# Reading side-chain changes in a minibinder for an Aeromonas protein

The target is a recombinase domain-containing protein from Aeromonas, possibly just one domain of it.

Target sequence: MQRYNSTHDQFMLARAAANATYFDKLREPVEELLAFGWGYVSLASALNAKGYLTQRGKPFTRESVRTLLNNLGLSTVGAEEQECKEQ

Starting binder: QNLSFDYENASEEDRKEFSEAREDLIDDLSELLALRYDLSEEERERRAERYLENSPAGREMAARAYRASKQSPADYDRVVAAHIDPFINWVEAQ

This is the structural model for those sequences.
């Protein structure tokens, strides 16, 4: 008998649920802010100003916003990135 | 082979980011102990911190968790989960 660690299963189940809950909570605020065409830095500042926090209860940074968008399946097609690429 | 965080060559910003990730990991290991043992929060955190500092597996875990945290919460969680058995075995051997 390989004893599967019930702690492992409990941990993974709880984390999957918490991750899903967190991202579901953040989706609408992020989508609303993305509609303004902001890049990562501006989006981080806006989320922080509205009192949103990362899953760990910390302020957003450029990197944590990028990670957040990737996990939500969203992207910044904002003016900052448009200016760098073309038109 | 350098599987641990290189404090001496890290920038101050990298040290700060690693320290924050390490604090998160201490909290997660503390919660893992709470699932199994009736220990105070202080004692759980102390055991988690000792594991991460005093064992080769714990130092590797801290470095891997830090790198994974930059990718996704799911990647981070998988690193933590992979070290649950080594961590519990270490705690029970103390």
């Amino acid at each position: 008998m390989q004893r599967y660690n019930s702690t492992h299963d409990q941990f993974m189940l709880a984390r999957a649920a918490a991750n899903a809950t967190y991202f579901d909570k953040l989706r609408e605020p992020v989508e609303e802010l993305l509609a303004f065409g902001w890049g990562y830095v501006s989006l981080a500042s806006a989320l922080n100003a509205k009192g949103y926090l990362t899953q760990r209860g910390k302020p957003f940074t450029r990197e944590s916003v990028r990670t957040l968008l990737n996990n939500l399946g969203l992207s910044t097609v904002g003016a900052e990135e448009q200016e760098c690429k073309e038109q | 082979q350098n599987l641990s965080f290189d404090y001496e060559n890290a920038s101050e910003e990298d040290r700060k980011e690693f320290s924050e990730a390490r604090e998160d990991l201490i909290d997660d290991l503390s919660e893992l102990l709470a699932l199994r043992y009736d220990l105070s929060e202080e004692e759980r955190e102390r055991r988690a911190e000792r594991y991460l500092e005093n064992s080769p597996a714990g130092r590797e875990m801290a470095a891997r968790a830090y790198r994974a945290s930059k990718q996704s919460p799911a990647d981070y969680d998988r690193v933590v989960a992979a070290h649950i058995d080594p961590f519990i075995n270490w705690v029970e051997a103390q």

All structures and binding effects here are computed predictions, not laboratory measurements.

## D28I + A81S

What happens when the binder trades an acid for isoleucine in helix 1 and gains a hydroxyl in helix 4?

The mutant is predicted to bind far worse, so the starting binder remains the working design. Originally, D28 forms salt bridges with target R15 and R56, while A81 rests against target F11 and M12. The mutant cannot be placed reliably; lost charge pairing or new polarity beside greasy residues could be responsible.

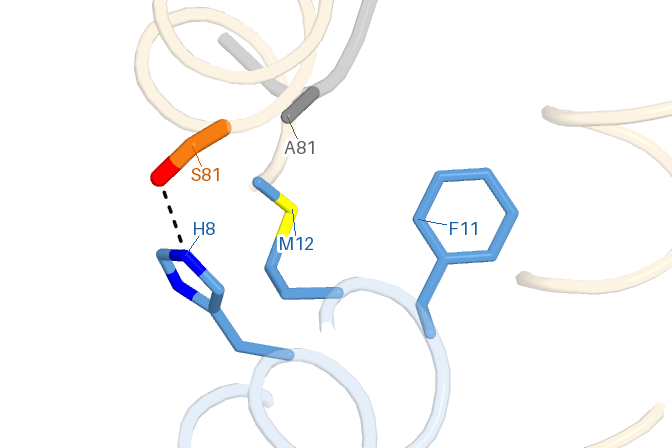
A81S near target H8, F11 and M12, with the old side chain gray, the new one orange and target residues blue. Dashes in these pictures mark polar contacts in a single prediction; the text goes by what most predictions agree on, which may be fewer bonds.

## D24W + L32V

How does helix 1 take a bulky tryptophan and a shorter hydrophobic side chain?

The pair is predicted to weaken binding and is dropped. W24 still touches target R56 but loses aspartate's salt bridge to target K58. V32 keeps target F11 but no longer reaches T7. The binder also shifts, separating its P73 from target F23.

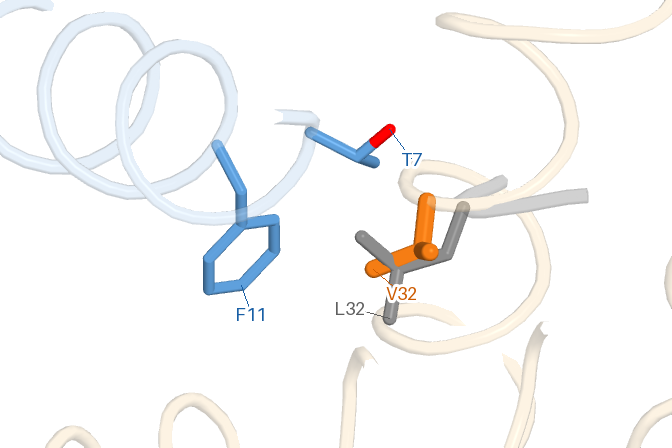
L32V beside target T7 and F11.

## E8S + D28I + Y76F

What if D28I comes with a loop serine and a phenylalanine in helix 4?

This mutant is expected to be a much weaker binder and is set aside, with no dependable bound structure. Beforehand, E8 has no lasting target contact and Y76 only grazes target R15 and R56, so suspicion falls on losing D28's salt bridges to those arginines.

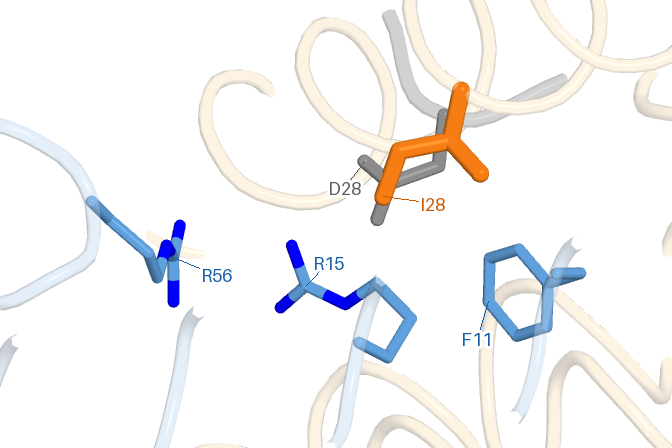
D28I with target F11, R15 and R56.

## A74I + D77P

How do isoleucine and proline fare in helix 4?

They are predicted to be severely damaging and are not kept. A74 only brushes target N19, but D77 hydrogen-bonds to it and pairs with target R15. No clear binding arrangement emerges, plausibly because proline removes those interactions and may also distort the helix.

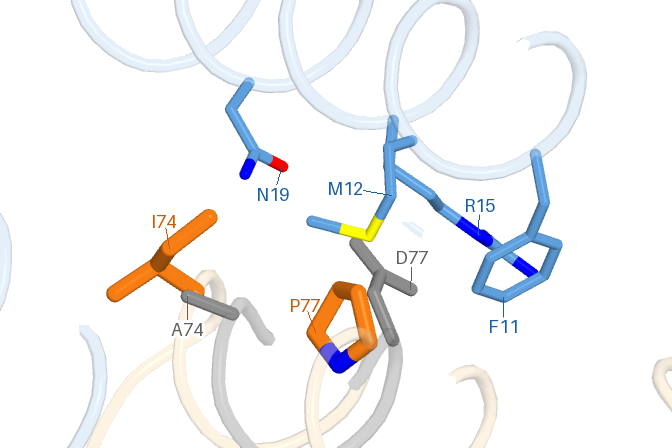
D77P and A74I near target F11, M12, R15 and N19.

## Q71E + P73D

What do new acids in helices 3 and 4 do?

They are predicted to weaken binding greatly, and the working design stands. There, Q71 skims target T67 and N71, while P73 sits against target F23. The mutant's placement is uncertain, though a carboxylate is probably a poor neighbor for that aromatic ring.

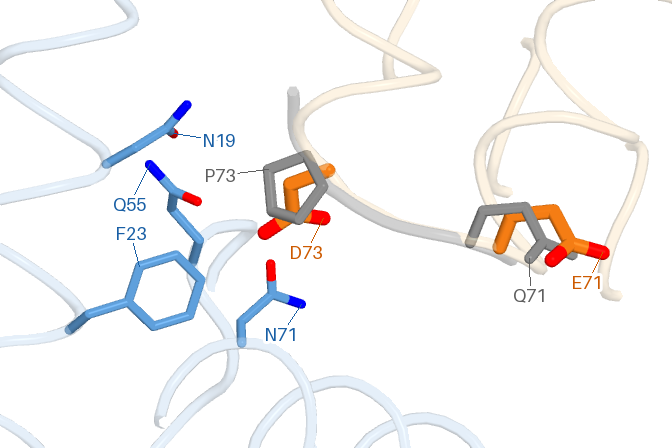
P73D and Q71E overlaid on the working design's pose, with target N19, F23, Q55 and N71.

## E17A + E20D + D77R

What follows from shortening two helix 1 side chains and reversing a charge in helix 4?

The mutant is predicted to bind much worse and is discarded. E17 has no regular partner and E20 scarcely meets target K58, whereas D77 pairs with target R15. Arginine there could turn attraction into repulsion, although no reliable complex is available to show it.

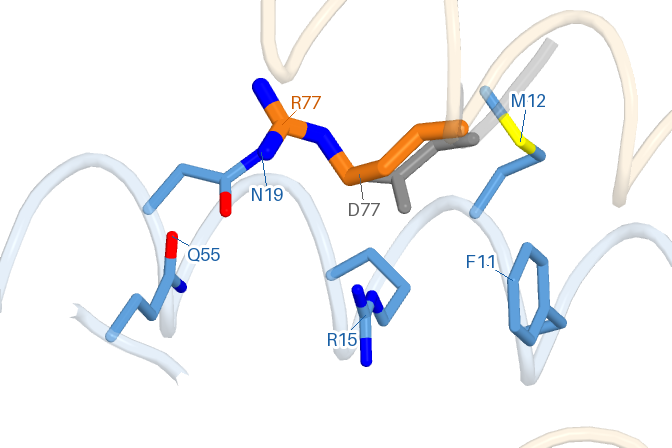
D77R superimposed on the working design's pose, with target F11, M12, R15, N19 and Q55.

## R36M + V80I

How does the binder respond to methionine in helix 1 and isoleucine in helix 4?

It is predicted to bind better, and this mutant becomes the working design. M36 lies against target T7, replacing arginine's hydrogen bond. V80 presses on target F11, whereas I80 only grazes F11, M12 and R15. Binder L35 now meets target F11 and binder I84 meets target M12, though other contacts disappear. Rearranged nonpolar packing may explain the gain, but neither substitution can be credited alone.

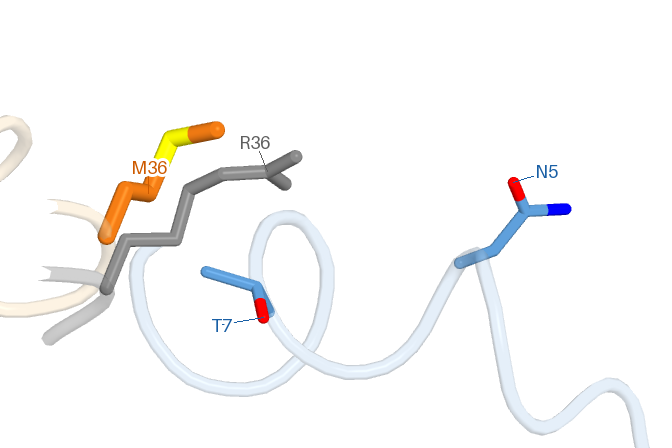
R36M beside target N5 and T7.

## E20W + L35Q + P73Q

What comes of a tryptophan in helix 1 and glutamines in helices 1 and 4?

The result is expected to be a weaker binder and is not carried forward. In the working design, E20 pairs with target K58 and L35 covers target F11; in the shifted complex, neither replacement holds a steady contact. Q73 keeps target N19 and F23 and adds a backbone hydrogen bond to target N71, apparently too little to compensate.

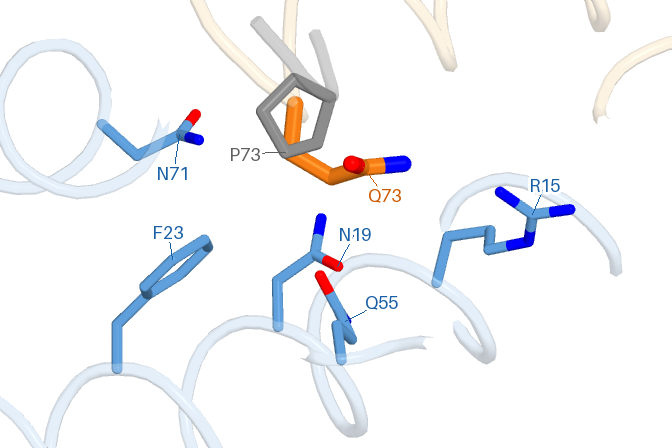
P73Q among target R15, N19, F23, Q55 and N71.

## D24E + L32F

Does helix 1 gain or lose from a longer acid and an aromatic ring?

Together they are predicted to weaken binding sharply, so neither stays. E24 touches target R56 without aspartate's salt bridge. F32 reaches target Y4, T7 and H8 as well as leucine's partner F11, while binder D77 and I84 lose target M12. The ring may crowd the interface despite touching more of it.

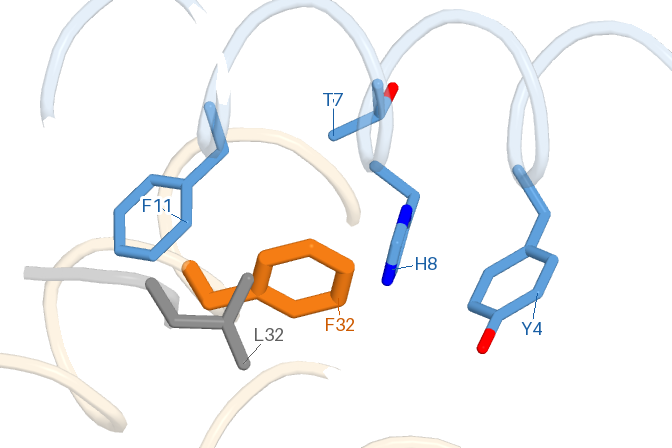
L32F with target Y4, T7, H8 and F11.

## E31M + L32F + L35E

What if L32F is instead flanked by methionine and glutamate in helix 1?

This mutant is predicted to bind far worse and is dropped. The binder shifts: F32 spreads over target T7, Q10, F11 and A14, and position 35 exchanges target F11 for A14. Position 31 remains marginal. Binder E20, M36 and P73 lose target K58, T7 and F23, respectively, suggesting that bulk or charge near target F11 upsets the wider fit.

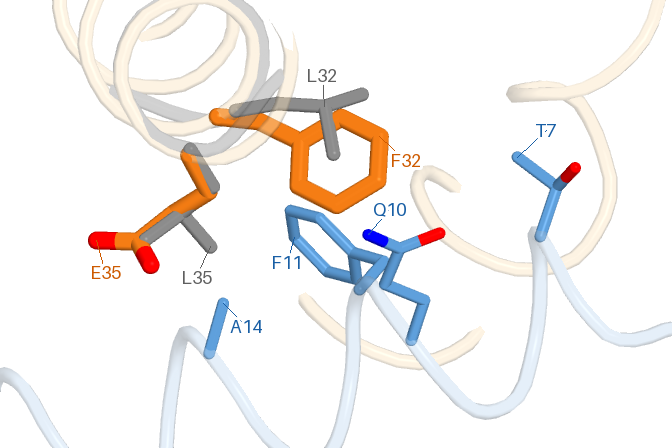
L32F and L35E near target T7, Q10, F11 and A14, with the old binder laid onto the new pose.

## D24E + L35E + S72G

How do two helix 1 glutamates combine with a loop glycine?

The combination is predicted to be damaging, leaving the working design unchanged. E24 keeps the salt bridge to target R56 and adds one to K58, while G72, like serine, makes only glancing contact near target N71. E35 largely lets go of target F11, so losing leucine's nonpolar cover is a likely cost.

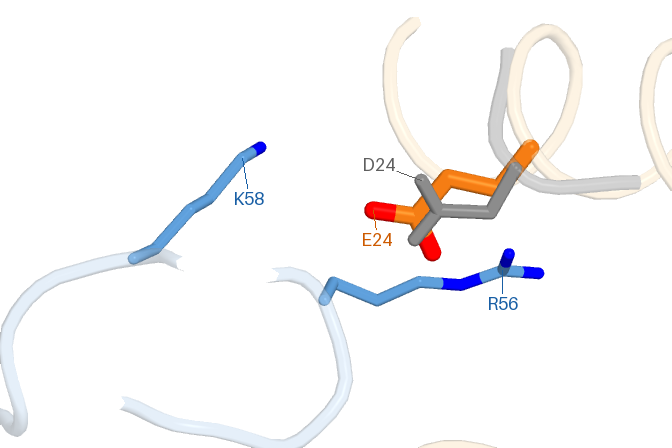
D24E beside target R56 and K58.

## D28V + L32D

What happens if acidic and hydrophobic character trade places along helix 1?

The swap is predicted to be highly damaging and is rejected. No trustworthy complex results. Valine cannot reproduce D28's salt bridges to target R15 and R56, and aspartate would put a charge where L32 meets target F11, so both sites probably suffer.

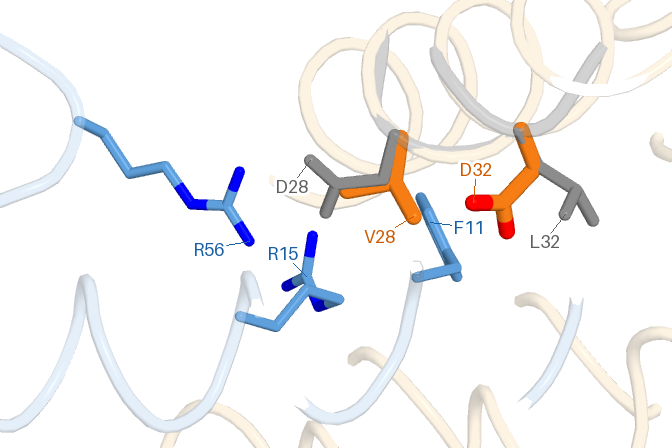
D28V and L32D overlaid on the working design's pose, with target F11, R15 and R56.

## E31A + D77N

What is the effect of neutralizing one acid each in helices 1 and 4?

The mutant is expected to be a far weaker binder and is not kept. Position 31 only brushes target F11 before and after. N77 still lies against target M12 and R15, but a hydrogen bond replaces the R15 salt bridge, and the bond to target N19 disappears. Since asparagine nearly preserves aspartate's shape, charge seems important here.

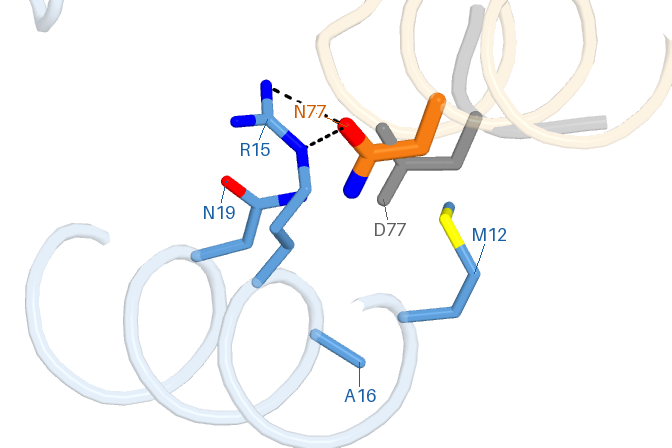
D77N with target M12, R15, A16 and N19.

## P73S + I88L

How does helix 4 fare with serine for proline and leucine for isoleucine?

This mutant is predicted to bind far better and becomes the working design. S73 gives up proline's contact with target N19 but keeps F23, adding a hydrogen bond to target Q55 and a backbone one to N71. Binder K70 and Q71 gain backbone hydrogen bonds to target T67 and N70, respectively. Position 88 has no steady partner either way, so this polar network is the likelier cause, though P73S is never tested alone.

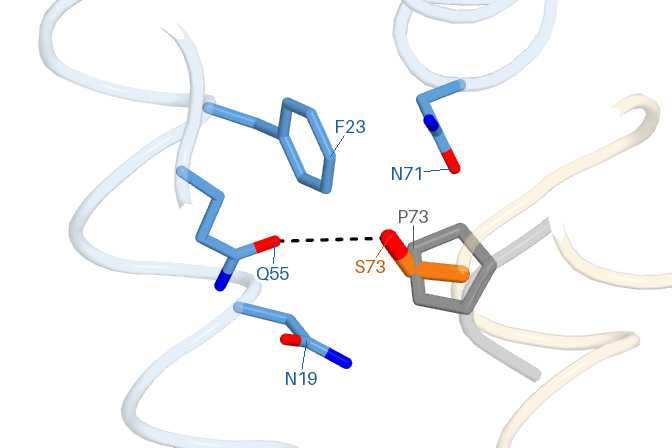
P73S among target N19, F23, Q55 and N71.

## Q71K + D85K + N89D

What does redistributing charge across helices 3 and 4 do?

It is predicted to strengthen binding, and all three substitutions join the working design. K71 preserves the backbone hydrogen bond to target N70. Where D85 hardly reaches target H8 and N89 has no partner, K85 leans on target Y4 and D89 hydrogen-bonds to it. Binder E92 also meets target R3, so a broader hold on the target's N-terminal end may be responsible.

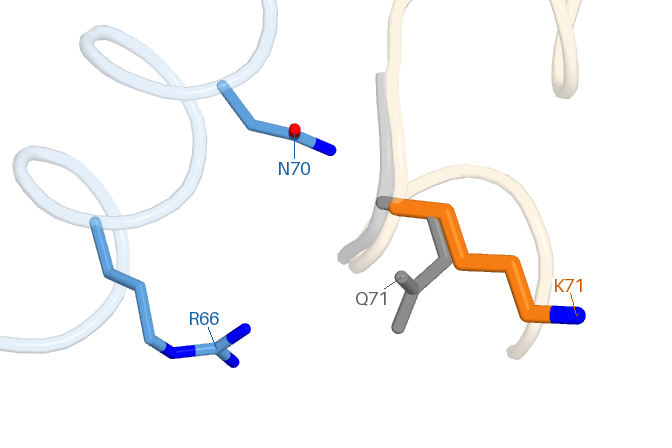
Q71K beside target R66 and N70.

## S72Q + Y76Q

What about glutamines in helix 4 and the loop before it?

They are predicted to weaken binding substantially and are left out. Q72 engages target N70 and N71 more closely than serine does, but Q76 loses the hydrogen bond that Y76 now makes to target R56. Binder E20 loses target K58, and binder D77 and I84 lose target M12. These losses appear to outweigh the loop's new contacts.

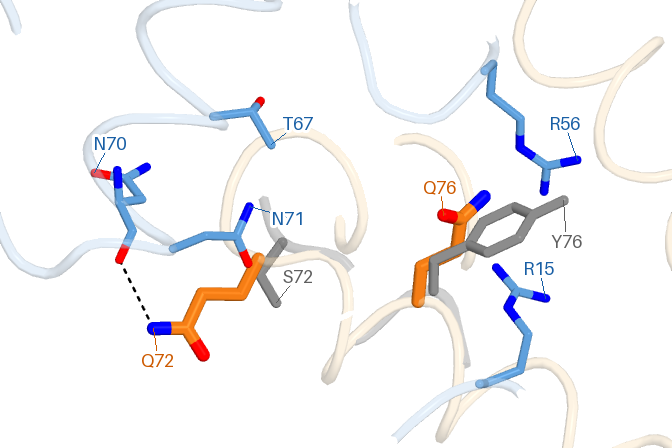
S72Q and Y76Q with target R15, R56, T67, N70 and N71.

## R36M + Q71K + P73S + V80I + D85K + I88L + N89D

The best design carries these substitutions and is expected to be a much stronger binder than the starting one, with a confidently modelled interface.

Final binder: QNLSFDYENASEEDRKEFSEAREDLIDDLSELLALMYDLSEEERERRAERYLENSPAGREMAARAYRASKKSSADYDRVIAAHIKPFLDWVEAQ

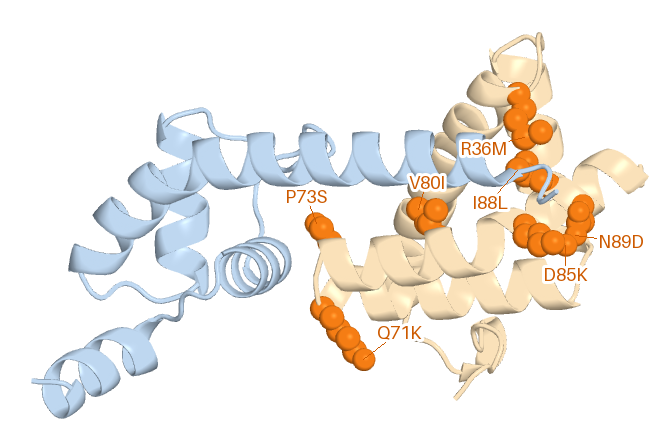
The whole final complex, with the target pale blue, the binder pale orange and side chains that differ from the start as orange spheres.

The predictions favor acids facing the target's basic residues: binder D28 and D77 at target R15, binder D24 and D28 at target R56, and binder E20 at target K58. Every mutant replacing D28 or D77 is predicted to bind far worse, although each carries other substitutions too.

Along the target helix bearing T7, F11 and M12, they favor nonpolar, nonaromatic side chains: binder L32, L35, M36, I80, A81 and I84. Around this patch they favor hydrogen bonds, from binder S73 to target Q55, from binder Y76 to target R56, and through the backbone at binder positions 70, 71 and 73. Binder K85, L88 and D89 gather around target Y4, while binder E92 pairs with target R3.

Within the combinations tried, the predictions argue against removing the binder's central aspartates, resizing L32, making positions 32 or 35 polar, placing an acid at 73, or replacing Y76. They give little reward for new contacts gained at the expense of established charge pairs and nonpolar packing.